Substitutions in a minibinder against an Anaerolineae response regulator

The target was a response regulator from an Anaerolineae bacterium, possibly a single domain of the protein.

Target sequence: MIRRILIVDDDPDILLLLTRSLTLVGPDYQLEVCQSGTEALTLGQIRPFDLVISDYSMDDLNGLQLASKLKERQPELKVILMSGNGYAGLAQKTAEAGLNGFISKPFKLAKVFETVRAVLEA

Starting binder sequence: NPRREREERLARRFVELIREGRASRSVLLAFGLTEEEVEAVQAHRGSPAADRILRAAARRLVEEALQ

Predicted structure:
Amino acid sequence: MIRRILIVDDDPDILLLLTRSLTLVGPDYQLEVCQSGTEALTLGQIRPFDLVISDYSMDDLNGLQLASKLKERQPELKVILMSGNGYAGLAQKTAEAGLNGFISKPFKLAKVFETVRAVLEA
Amino acid sequence: NPRREREERLARRFVELIREGRASRSVLLAFGLTEEEVEAVQAHRGSPAADRILRAAARRLVEEALQ
Repeated sequence: MIRRILIVDDDPDILLLLTRSLTLVGPDYQLEVCQSGTEALTLGQIRPFDLVISDYSMDDLNGLQLASKLKERQPELKVILMSGNGYAGLAQKTAEAGLNGFISKPFKLAKVFETVRAVLEA
Repeated sequence: NPRREREERLARRFVELIREGRASRSVLLAFGLTEEEVEAVQAHRGSPAADRILRAAARRLVEEALQ
């Protein structure tokens, strides 16, 4: 079954790494990328996704705001947030918002693969 | 053994991914290298020793990812 995954992060090195690595471990994953929350909203209006993996710290919308807006159109959307240091309690806020996963930066790819698999297979 | 063959193919593809891209510190750490391994790989990029480090890390990553 094809799983459509959107990755939102303003760092092009992160987008490339995640896209290529997830394609290798999940041949049924179809990856799309964008560098901003506003672009991610536009894509979510055009087509549905099974999973969004989003950075929290973005200039136009933070990852929690993005998730809330995307879920207005897709209530069943799965969301994983990624965040670096300086956002104490964000993992708990992620869970309280009903989101499906949280990955701290710096991350290891093995943790990303495990989290994505667990969220999609739930 | 089909499982072992699949794992070896994936490990080779991961090494290719690192070689084709910018092997920044954050990328190498995400790949599973230790701080010492990152320093060695960046100091001796393209050397046989750096390649051995990358191949070993790729095998560990594939084993962890496919468990």

All structures and outcomes below come from a structure prediction model, not from measurement, and real binding may differ.

The first candidate, R13Y, was a much poorer predicted binder than the starting design, which served as the incumbent. Binder R13, in helix 1, had rested against target L24, whereas with tyrosine the model could not place the binder reliably. A rigid ring may fit this site less readily than the flexible arginine chain.

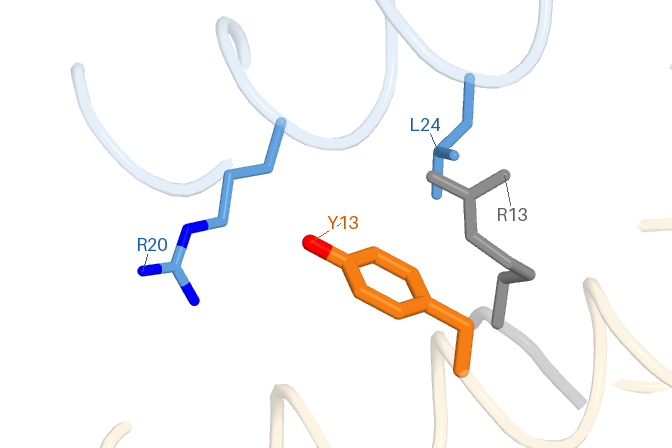
R13Y near target R20 and L24, with the old side chain in gray, the new one in orange and target residues in blue. Here and below, any dashes link polar atoms that lie close in one sampled model; the text goes by what most predictions agree on, which may be fewer bonds.

With A30W and A65V together, the modelled interface deteriorated sharply. Binder A30, in helix 2, had touched target F107 and formed a backbone-to-backbone hydrogen bond with L109. Binder A65, in helix 4, had contacted target F113 and hydrogen-bonded through its backbone to R117. No dependable binding pose remained. Both substitutions added bulk, and this candidate alone could not separate their effects.

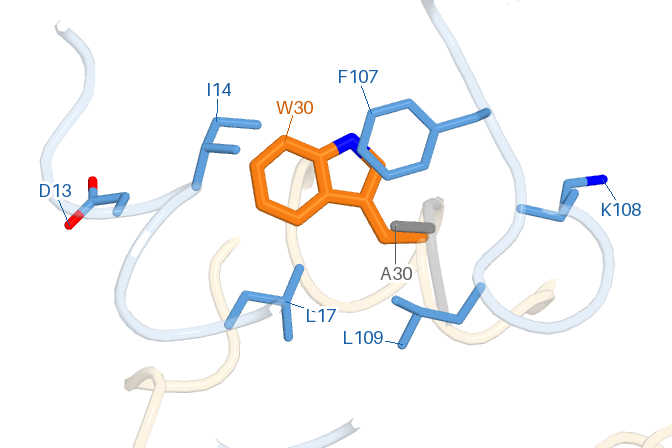
A30W with target D13, I14, L17, F107, K108 and L109.

L61K made the binder far less likely to bind, by the model. The helix 4 leucine had lain against target L109, A110 and F113, and the lysine variant yielded no credible complex. Burying a charge in this nonpolar patch was probably too costly.

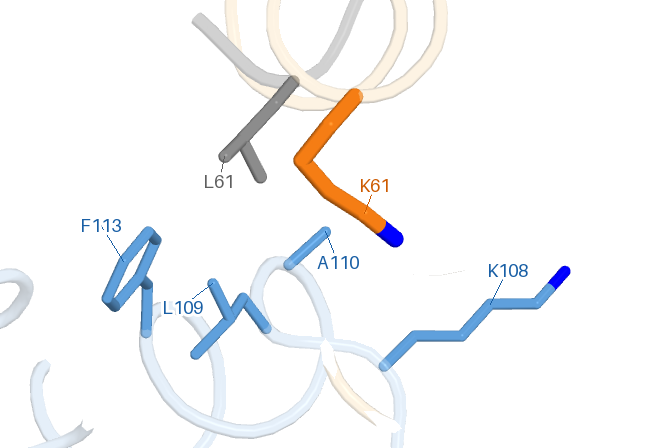
L61K with target K108, L109, A110 and F113.

F14Y was inferior by the score. Binder F14, in helix 1, had sat among target S21, L24, V25 and F113. Tyrosine added a hydrogen bond to the S21 backbone but lost V25, while binder V27 gained contact with target D13. The new bond apparently did not repay the cost of fitting a hydroxyl into a largely hydrophobic site.

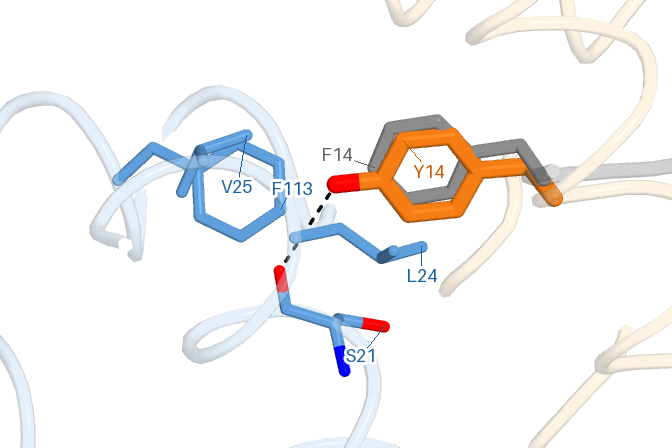
F14Y with target S21, L24, V25 and F113.

F14T, at the same position, was a far poorer predicted binder. The model no longer settled on a trustworthy pose. Threonine is short and partly polar, and it presumably could not fill the space that the phenyl ring had occupied between target L24, V25 and F113.

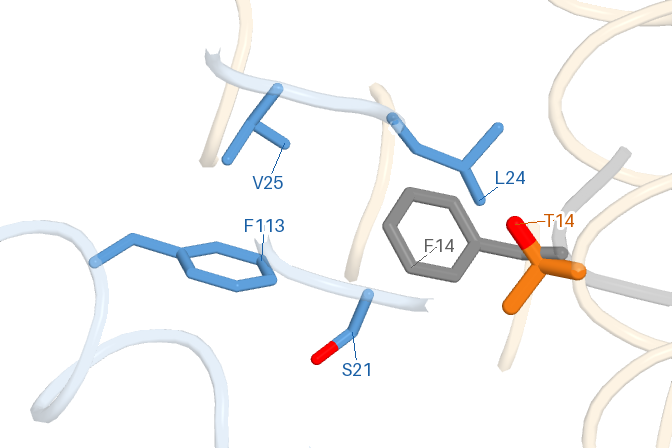
F14T beside target S21, L24, V25 and F113.

A65V alone left the score essentially unchanged, and the incumbent stayed. Valine kept the contact with target F113 but not the backbone hydrogen bond to R117. Binder V27 picked up target D13, and binder F14 lost target V25. Since valine was tolerated, A30W was the likely cause of the earlier double substitution's failure.

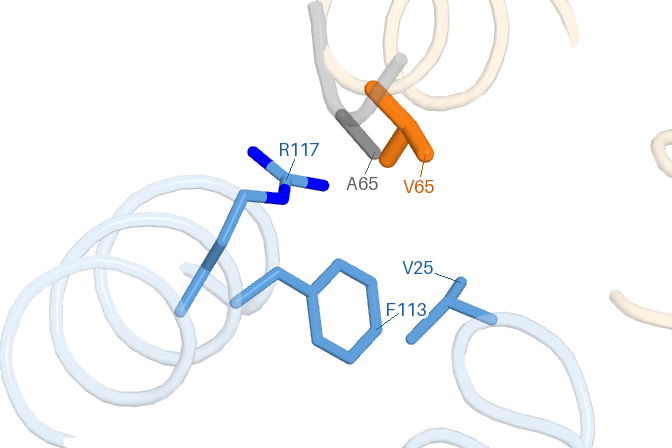
A65V with target V25, F113 and R117.

A23G produced a better predicted binder and became the incumbent. Neither alanine nor glycine made lasting contact with the target from this position, in the loop after helix 1, so the contacts did not explain the gain. Glycine permits backbone angles that alanine disfavors and may have eased the turn.

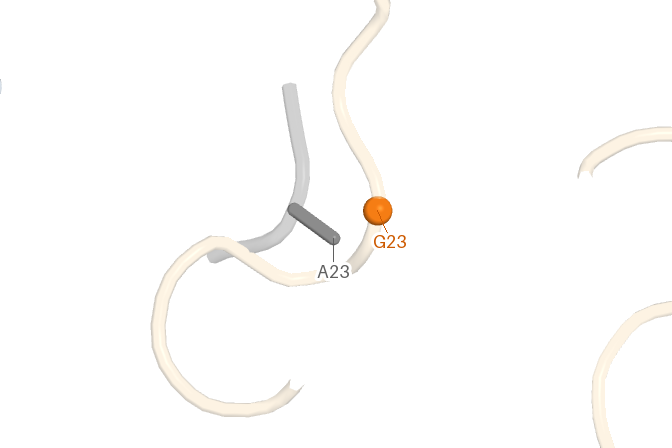
A23G, with no target residue near enough to be drawn.

The modelled interface deteriorated greatly with F14W. Tryptophan retained phenylalanine's contacts with target S21, L24 and F113, reached V25 and hydrogen-bonded to S21. Elsewhere, binder R22 and V27 engaged target D13, but binder L17 lost target S21 and binder F31 lost target L17. The larger ring may have displaced its neighbors. Together with the tyrosine and threonine results, this suggested a site closely matched to phenylalanine in size and polarity.

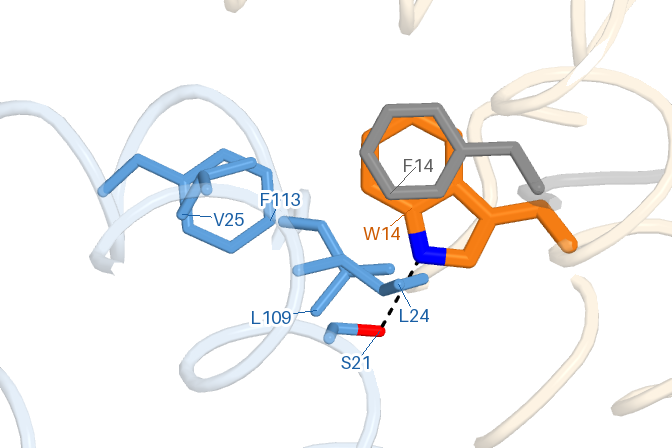
F14W with target S21, L24, V25, L109 and F113.

A30Y was markedly inferior by the score. Tyrosine preserved alanine's contact with target F107 and its backbone hydrogen bond to L109, and it also reached target I14 and L17. The added contacts did not account for the decline. As with tryptophan, a large ring plausibly crowded a spot where the two backbones approach closely.

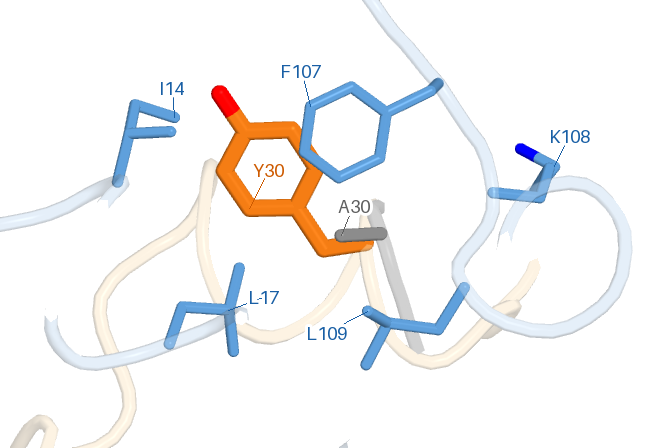
A30Y with target I14, L17, F107, K108 and L109.

By the model, the S24K candidate was far more likely to bind, and it replaced the incumbent. The binder's loop serine had made no persistent target contact, whereas lysine formed a salt bridge with target D13. Binder L17 also gained target L24, and binder F14 lost target S21. A long, positively charged side chain could reach an aspartate that serine could not, which probably explained the gain.

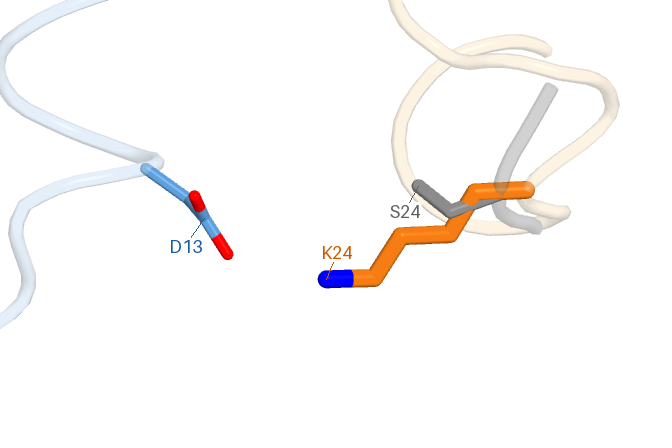
S24K with target D13.

G21L made no appreciable difference to predicted binding and was not retained. Glycine, at the end of binder helix 1, had had no stable contact, while leucine lay against target D13, L16 and L17. Binder F14 regained target S21, but binder L17 lost target L24. The new packing may have been offset by this small rearrangement.

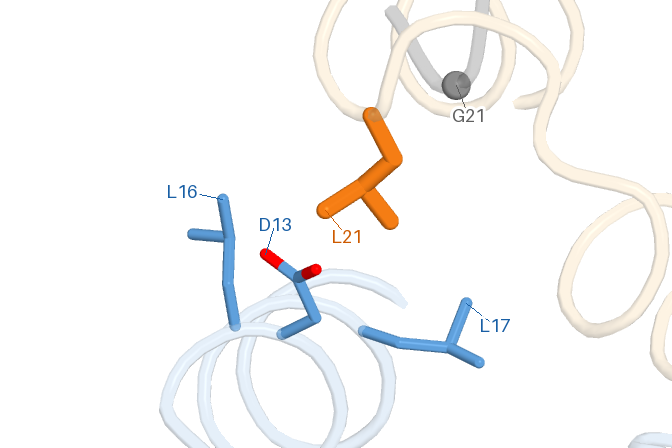
G21L with target D13, L16 and L17.

The pair E20K and A30L gave a much poorer predicted binder. In helix 1, binder E20 had formed a salt bridge with target R20, and lysine put a like charge there instead. Leucine at binder position 30 kept the backbone hydrogen bond and pressed against target L17, F107 and L109. Binder L17 lost target S21 and L24, although binder F14 and V27 gained contacts. Repulsion and crowding were both plausible causes, and neither was isolated.

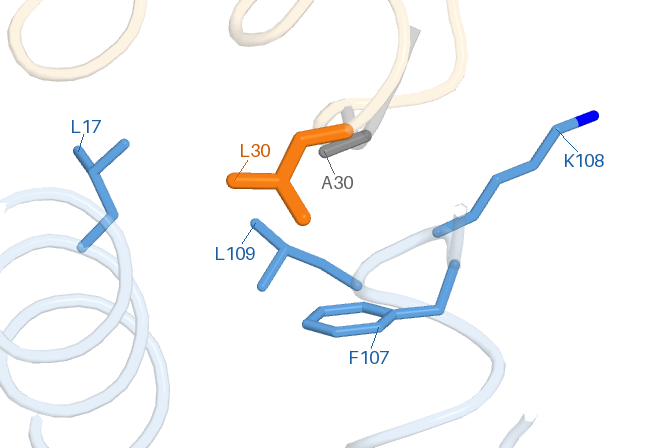
A30L with target L17, F107, K108 and L109.

After F31L, the modelled interface deteriorated substantially. Binder F31, in helix 2, had spanned target L17 and L109, but leucine reached only L109. Binder L17 also lost target L24, while binder F14 gained target S21. The aromatic ring appeared to be needed to bridge the target's leucines, since a smaller hydrophobic side chain did not replace it.

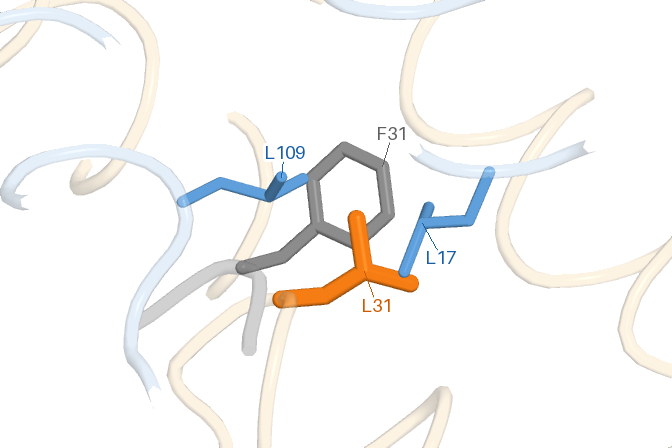
F31L with target L17 and L109.

L10I combined with G21L was superior by the score, and both entered the incumbent. Isoleucine in helix 1 contacted target L24, as leucine had, and binder L21 again covered target D13, L16 and L17. Binder L17 shifted from target S21 and L24 to target L17, binder E20 gained target L16, and binder F14 regained target S21. The backbone bond from binder A65 to target R117 was lost. G21L alone had been neutral, so the gain came from L10I or from the pairing, perhaps through a reseating of helix 1.

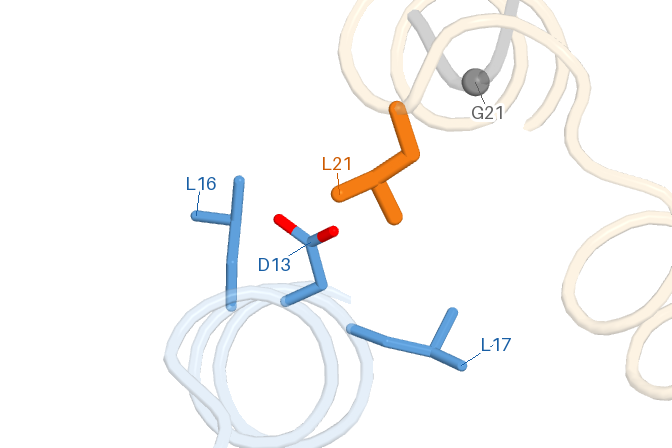
G21L in the double substitution, with target D13, L16 and L17.

A30P with L33F was much less likely to bind, by the model. Proline kept alanine's contact with target F107 and the backbone bond to L109, and added packing against target L17 and L109. Binder position 33, in a loop, stayed clear of the target with either side chain, and binder E20 lost target L16. Proline may have strained helix 2 or crowded the site, but a contribution from L33F could not be excluded.

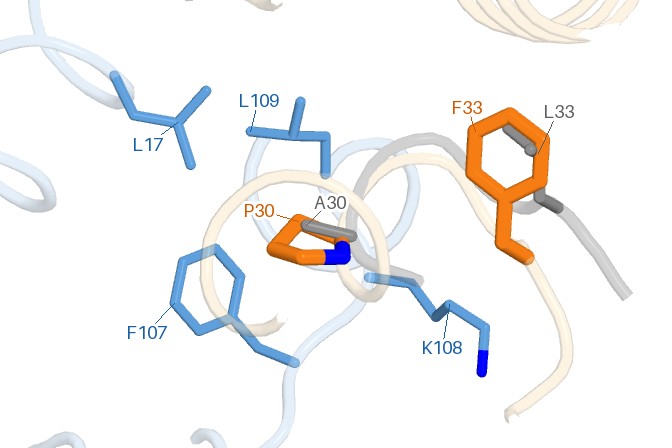
The A30P and L33F candidate, with target L17, F107, K108 and L109.

L21P was far inferior by the score. Proline gave up the leucine's contacts with target D13, L16 and L17. Binder L17, E20 and A65 lost target L17, L16 and V25, respectively, although the backbone bond to target R117 returned. Because glycine had been tolerated here without contacts, lost packing was probably only part of the cause, and proline likely distorted the end of helix 1.

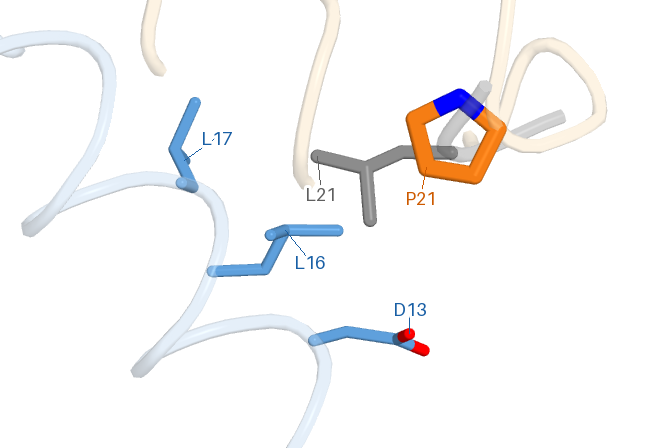
L21P with target D13, L16 and L17.

Predicted binding stayed about level with E20D, and the incumbent was kept. The shorter aspartate maintained the salt bridge with target R20 but no longer touched target L16. Negative charge thus seemed to matter more than side-chain length at this position.

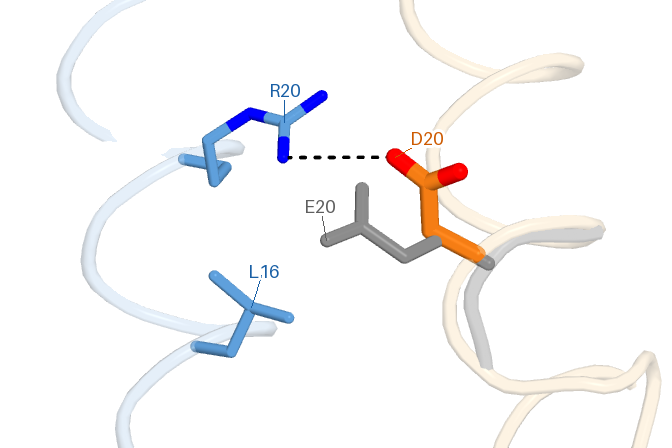
E20D with target L16 and R20.

R13A together with L66M scored much like the incumbent and was not carried forward. Alanine still contacted target L24, and methionine in helix 4 lay against target V25, as leucine had. Unless the two effects cancelled, neither the charge nor the length of binder R13 was essential.

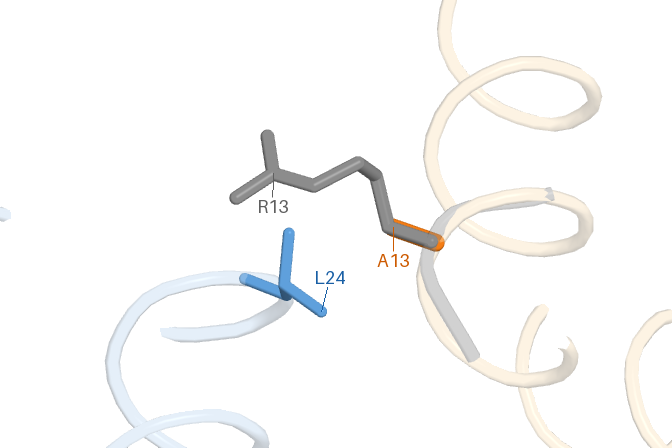
R13A with target L24.

R13F with L29Q was a poorer predicted binder. Phenylalanine kept the contact with target L24, and glutamine in helix 2 only grazed target F107 and K108, like the leucine before it. Binder F14 lost target V25. The decline was consistent with the earlier tyrosine result, suggesting that a ring at position 13 disturbs its neighbor, but L29Q may also have contributed.

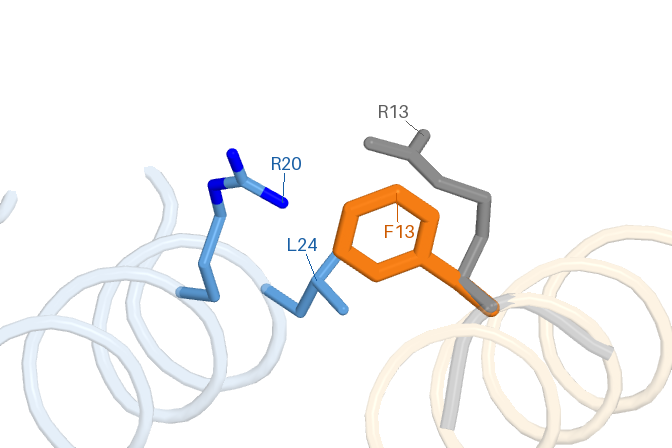
R13F with target R20 and L24.

The best design overall carried L10I, G21L, A23G and S24K. It was a far better predicted binder than the starting design, and its interface was modelled with confidence.

Final binder sequence: NPRREREERIARRFVELIRELRGKRSVLLAFGLTEEEVEAVQAHRGSPAADRILRAAARRLVEEALQ

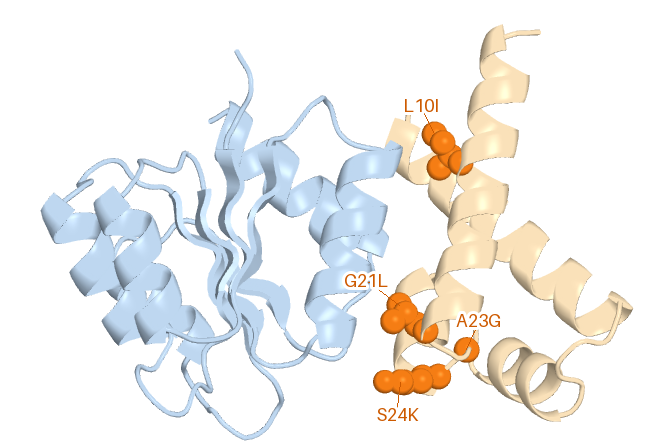
The final complex, with the target in pale blue, the binder in pale orange and the side chains that differ from the start as orange spheres.

For this target, the predictions favored a closely fitted hydrophobic center. Binder F14 filled the site among target S21, L24, V25 and F113, and binder F31 bridged target L17 and L109, with phenylalanine preferred at both positions. Binder L61 supplied a nonpolar side chain for target L109, A110 and F113. Binder position 30 did best as alanine, next to target F107 and the backbone hydrogen bond with L109. Binder I10 and L21, which helped as a pair, extended the packing to target L24 on one side and target L16 and L17 on the other.

At the edge, the predictions favored complementary charges: lysine at binder position 24 for target D13, and glutamate or aspartate at binder position 20 for target R20. Glycine was preferred at loop position 23, while alanine at 13, valine at 65 and methionine at 66 appeared tolerable. The model disfavored a charge at binder position 61, proline at 21, a smaller side chain at 31, larger ones at 30, aromatic rings at 13 and every replacement tried at 14. A positive charge facing target R20 was also suspect, though never tested alone. Extra contacts did not by themselves improve predicted binding, particularly when they came from enlarging a residue that already fitted.